# Shaping a minibinder for a DUF2999 family protein

How does a small protein grip a surface that is partly oily and partly charged? The helices of this target, a bacterial DUF2999 family protein, display phenylalanine, leucine and methionine close to glutamine, glutamate, lysine and arginine. Burying the first group is generally favorable, while the second needs new partners for any water it gives up.

The structures and effects described here all come from computation, and none has been checked by experiment.

Target sequence: MQDVGQMLKDMNLDVTKIQEIAAAAQGNPFAALSKMQELGISMETLQKLMGAVMANPQAFLDMATQAGVPSETLDSVKDQLKRFT

Starting binder, 65 residues in three helices: SSLLERALRKVARTRERQIERVRRRGGSEEEIRRVIMLLSFYAREARRAAREGNEEALREALRAL

Predicted complex (target, then binder):
């Protein structure tokens, strides 16, 4: 059950980038998309990430916690993920 | 056309471009389904933004997609 963590490393999606994306989003997934593009995260990378996250959302949140993403940022990400379901 | 209609057209065009890119690189049907899933989410979010009167979100969709 380490696929999400390895996927984040393979995508070069570190804690700093996650925090910047969450901060830009502010409940607006299009602002999050804009920030991802600014950070060099392609739509292809996003497609792969979303597929993996939707398969196991809690595993993604757990790995982000272990990587050091602050709880306030994770709450924002969690709220965004609820809109997928 | 309304701002929502413009955003939904942009979602549809982006979906078409992304599917094309997947097919061009020999991608799987699962990758195609992921494109469709992601862009369907953006279509739902555009409609939600319109219902909430959130024009800034819709304008961001036009820029980001």

Each round makes one replacement in the running best and is judged against it. Target residues are always labelled as such, and all others belong to the binder.

## Round 1: A64R

What happens when arginine replaces A64, at the end of helix 3?

Result: A64R is predicted to be deleterious. Like alanine, arginine rests on target L33 and S34 and makes a backbone hydrogen bond to target Q37. It adds a hydrogen bond to target S34, but E60 loses its own bond to that serine. The exchange may not repay the cost of fitting a long side chain here.

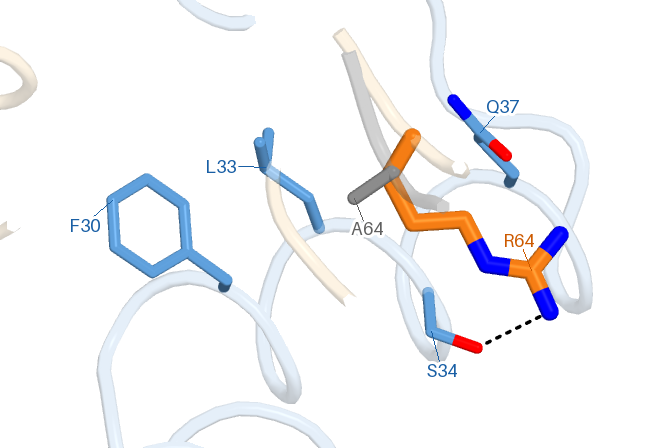
A64R beside target F30, L33, S34 and Q37, with the old side chain gray, the new one orange and target residues blue. Only one of the repeated predictions is pictured each time, with dashes for its possible hydrogen bonds; the text counts only contacts that most of the models share.

## Round 2: A61W

How does tryptophan fare in place of A61, one turn earlier?

Result: This replacement is predicted to be strongly deleterious. Alanine sits against target F30, whereas the tryptophan variant cannot be placed reliably on the target. The double ring probably needs more room than exists.

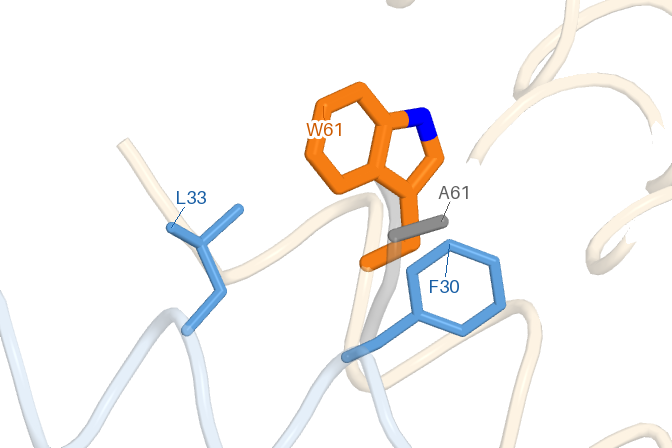
A61W with target F30 and L33.

## Round 3: L65H

What if the terminal L65, just past helix 3, becomes histidine?

Result: The prediction is strongly deleterious. Leucine nestles against target L33, while histidine only grazes target F30 and L33. A flat, polar ring seems a poor substitute in this hydrophobic contact.

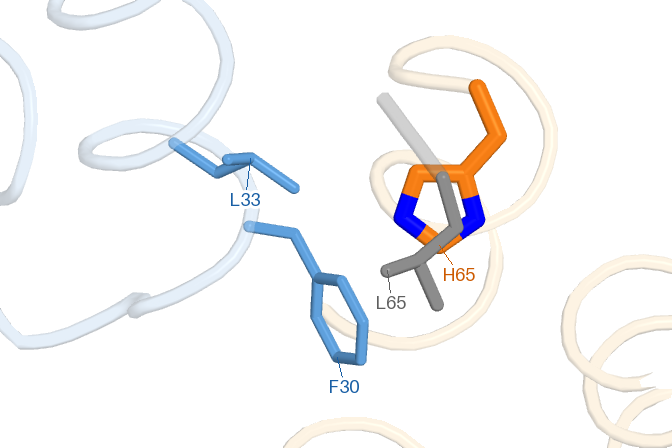
L65H with target F30 and L33.

## Round 4: A61S

What does serine do at position 61?

Result: A61S is predicted to be neutral, so the starting design remains the running best. Serine meets target F30 as alanine does, suggesting that a small hydroxyl fits.

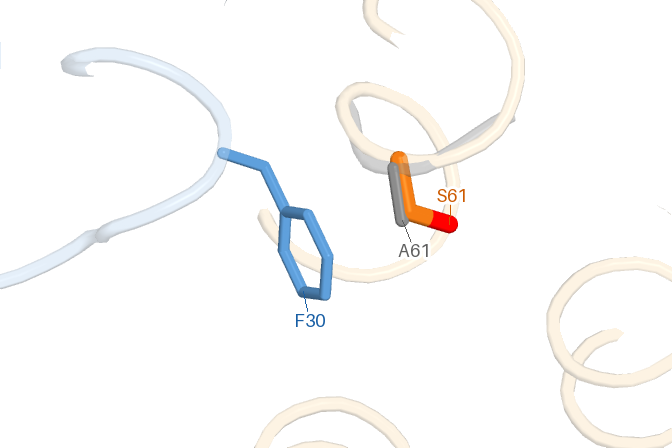
A61S with target F30.

## Round 5: Q18V

In helix 1, what comes of trading Q18 for valine?

Result: Q18V is predicted to be beneficial and enters the running best. Glutamine touches target M43 and hydrogen-bonds to target Q47; valine gives up that bond and lies against target M43 and E44. Meanwhile, E31 gains a hydrogen bond to target Q47, and R34 gains one to that residue's backbone. The benefit may come from giving the methionine a nonpolar neighbor while helix 2 takes over the polar work.

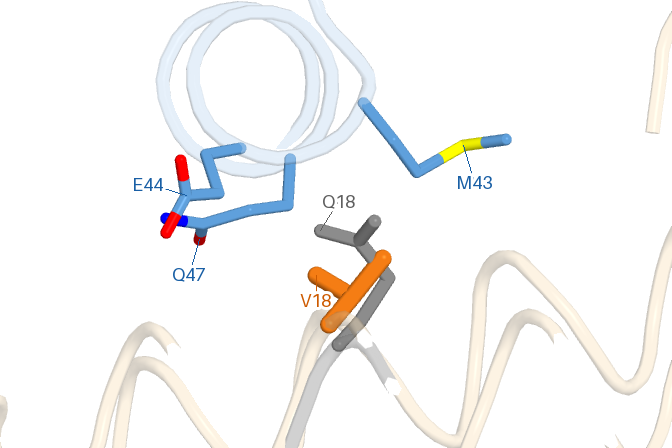
Q18V with target M43, E44 and Q47.

## Round 6: A64H

How does position 64 respond to histidine?

Result: A strongly deleterious effect is predicted. Alanine's fit against target L33 and S34 gives way to a complex with no dependable arrangement. As with arginine, bulk is a plausible cause.

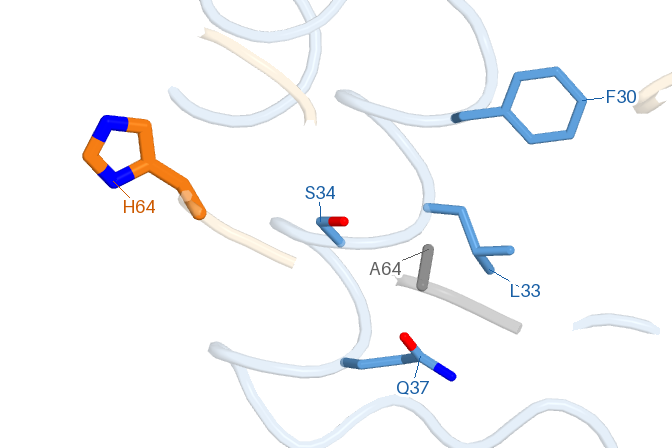
A64H, overlaid on the earlier design's pose, with target F30, L33, S34 and Q37.

## Round 7: V18W

What if the new V18 grows into tryptophan?

Result: V18W is predicted to be deleterious, and valine stays. Tryptophan keeps the contact with target M43 but loses target E44. R21 gains contact with target M43 as L38 loses it, and R34 drops its bond to the backbone of target Q47. The large ring appears to unsettle its neighbors.

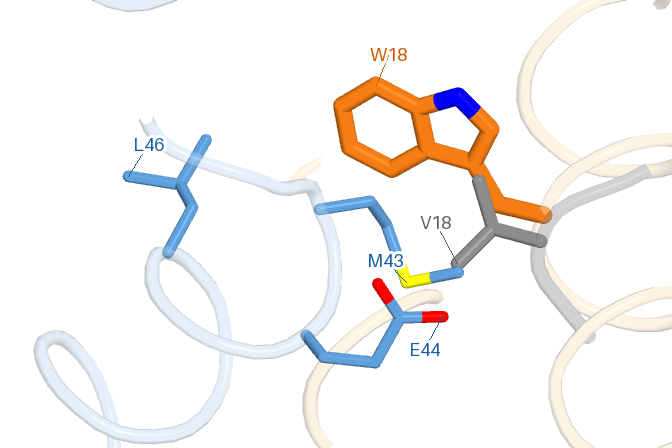
V18W with target M43, E44 and L46.

## Round 8: Y42F

What follows when Y42, in helix 2, loses its hydroxyl?

Result: Phenylalanine is predicted to be neutral, and tyrosine is retained. Both rings lie against target P29, F30, L33 and M43, so the hydroxyl seems to add little on this nonpolar patch.

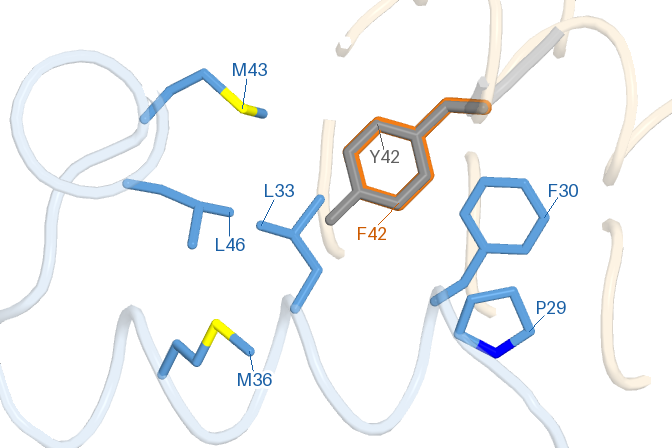
Y42F with target P29, F30, L33, M36, M43 and L46.

## Round 9: A57M

How does methionine compare with A57 in helix 3?

Result: The change is predicted to be neutral and is not kept. Alanine only brushes target N28 and F30, while methionine settles against both and against target P29. However, E45 loses its salt bridge to target R83, which may cancel the gain.

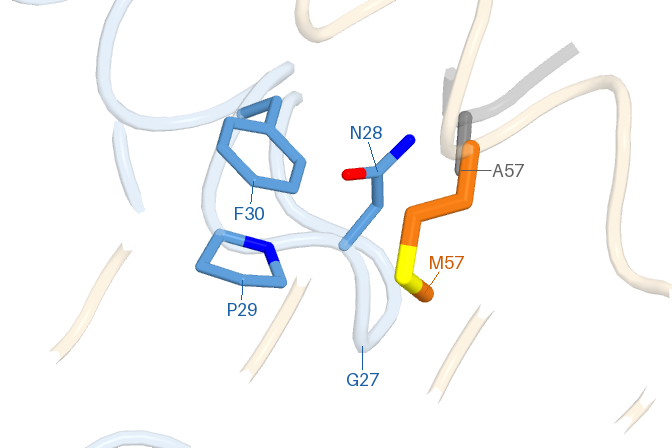
A57M with target G27, N28, P29 and F30.

## Round 10: E31L

What happens when leucine replaces E31 in helix 2?

Result: E31L is predicted to be strongly deleterious. Leucine touches target Q47 and K48 but cannot reproduce glutamate's hydrogen bond to the former. R34 also loses its hydrogen bonds to the side chain and backbone of target Q47. This suggests that the acid supports a polar network that nonpolar contact cannot replace.

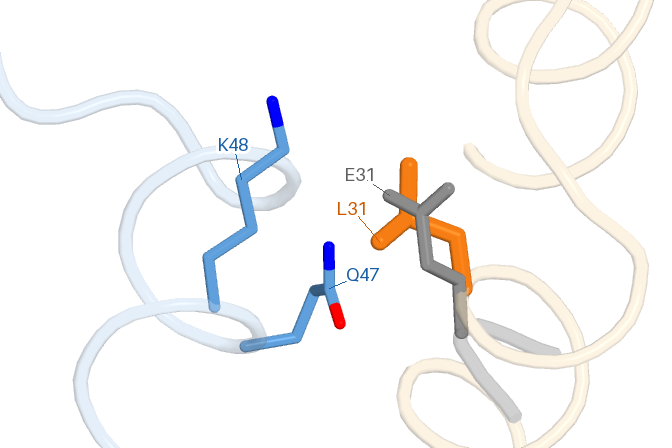
E31L with target Q47 and K48.

## Round 11: R25Y

What does tyrosine do in place of R25 in helix 1?

Result: The predicted effect is neutral, so arginine stays. Arginine forms a salt bridge with target E44 but also sits near the positive target K48. Tyrosine makes no consistent contact with the target, and losing an attraction along with a repulsion may roughly balance.

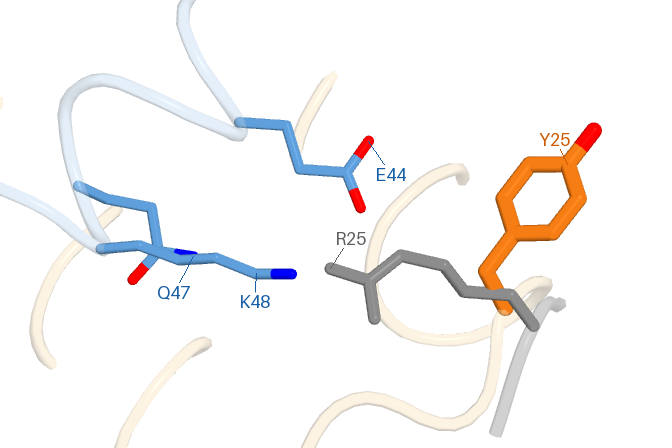
R25Y with target E44, Q47 and K48.

## Round 12: L65P

How does the binder fare with proline as its last residue?

Result: L65P is predicted to be strongly deleterious. With the leucine that meets target L33 gone, no trustworthy bound arrangement emerges. Proline lacks leucine's reach and may also distort the end of the adjoining helix.

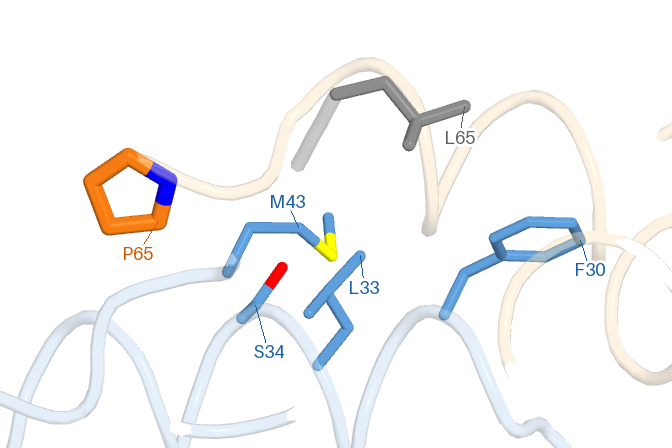
L65P, overlaid on the earlier design's pose, with target F30, L33, S34 and M43.

## Round 13: A64R

What does arginine do at position 64 now that the binder carries V18?

Result: Here it is predicted to be strongly deleterious. Alanine lies against target L33 and S34, but this variant's placement is uncertain. The contacts do not explain why the penalty exceeds that in round 1.

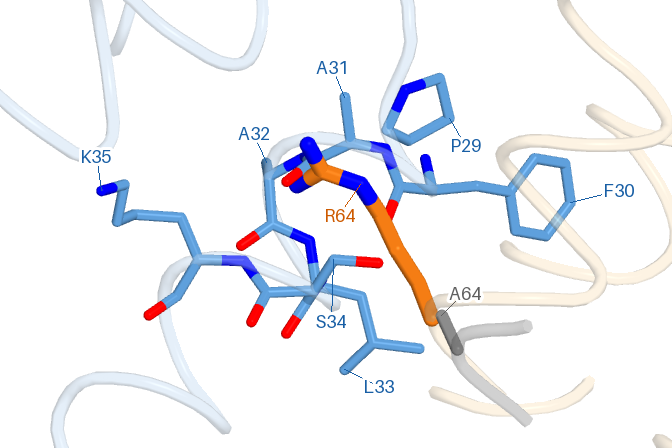
A64R, overlaid on the earlier design's pose, with target residues P29 through K35.

## Round 14: R25Q

What if R25 becomes glutamine?

Result: R25Q is predicted to be neutral and is not adopted. Glutamine only skims target E44, losing the salt bridge, but it puts no positive charge near target K48. R21 now pairs with target E44, which may compensate.

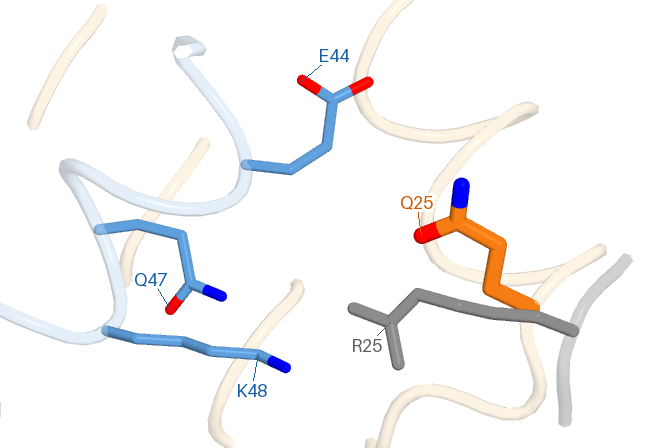
R25Q with target E44, Q47 and K48.

## Round 15: E31D

What comes of shortening E31 to aspartate?

Result: This replacement is predicted to be beneficial and joins Q18V in the running best. Aspartate keeps the hydrogen bond and contact with target Q47 and adds a salt bridge to target K48. That lysine now has R34 nearby instead of R25, and Y42 loses contact with target M43. The new charge pair is the likeliest source of the gain.

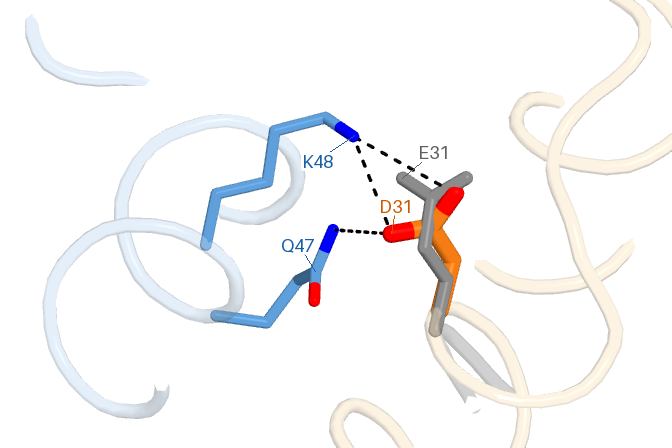
E31D with target Q47 and K48.

## Round 16: A61L

How does leucine fare at position 61?

Result: Leucine is predicted to be strongly deleterious. It touches target F30 as alanine does, and A57 gains contact with that ring, but R44 loses a hydrogen bond to the backbone of target F84. The added bulk may shift how the binder sits.

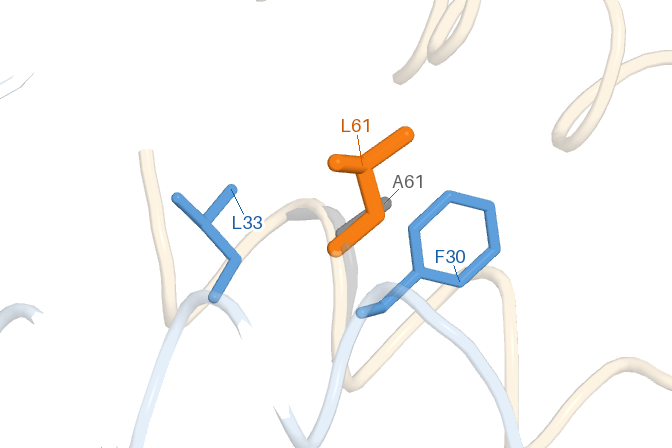
A61L with target F30 and L33.

## Round 17: R25Y

With D31 in place, what does tyrosine do at position 25?

Result: Again R25Y is predicted to be neutral, and arginine stays. Tyrosine gives up the salt bridge to target E44 and finds no lasting contact. This time there is no repulsion from target K48 to relieve, so the bridge itself probably contributes little.

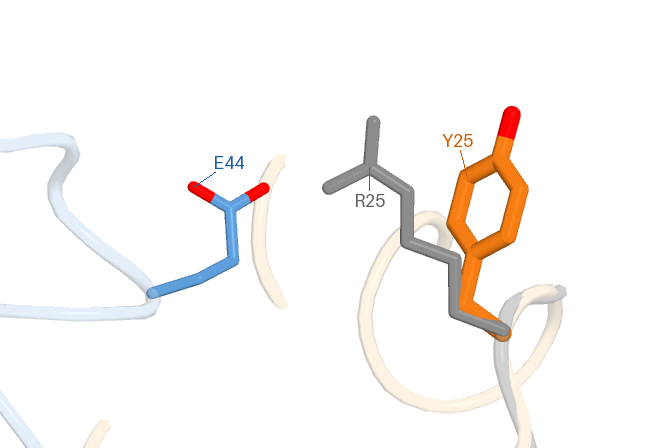
R25Y with target E44.

## The final design: Q18V+E31D

The overall best carries Q18V+E31D. It is predicted to be a large improvement on the start, and its interface is modelled with confidence.

Final sequence: SSLLERALRKVARTRERVIERVRRRGGSEEDIRRVIMLLSFYAREARRAAREGNEEALREALRAL

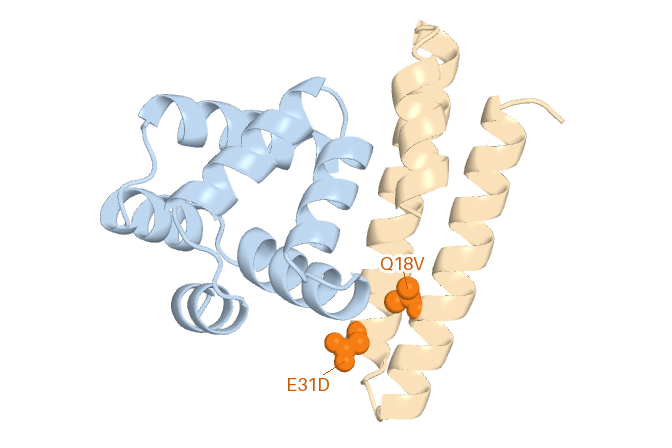
The final complex, with the target pale blue, the binder pale orange and the changed side chains V18 and D31 as orange spheres.

## What this target wants from a binder

The predictions favor a nonpolar center on helix 2. L38 meets target M43 and L46, F41 meets target P29 and F84, and an aromatic ring at 42, either tyrosine or phenylalanine, covers target P29, F30 and L33. Positions 38 and 41 are never varied, so their roles rest on modelled contacts alone.

Where helix 3 crosses target F30, L33 and S34, small side chains are favored: alanine or serine at 61 and alanine at 64, followed by leucine at 65. Around target M43, Q47 and K48, the predictions favor a compact nonpolar valine at 18 and a short acid at 31, with R34 supplying further hydrogen bonds. Positions 25 and 57 tolerate the replacements tried.

The changes to avoid, on these predictions, are bulk at 61 or 64, histidine or proline at 65, tryptophan at 18, and a nonpolar side chain such as leucine at 31.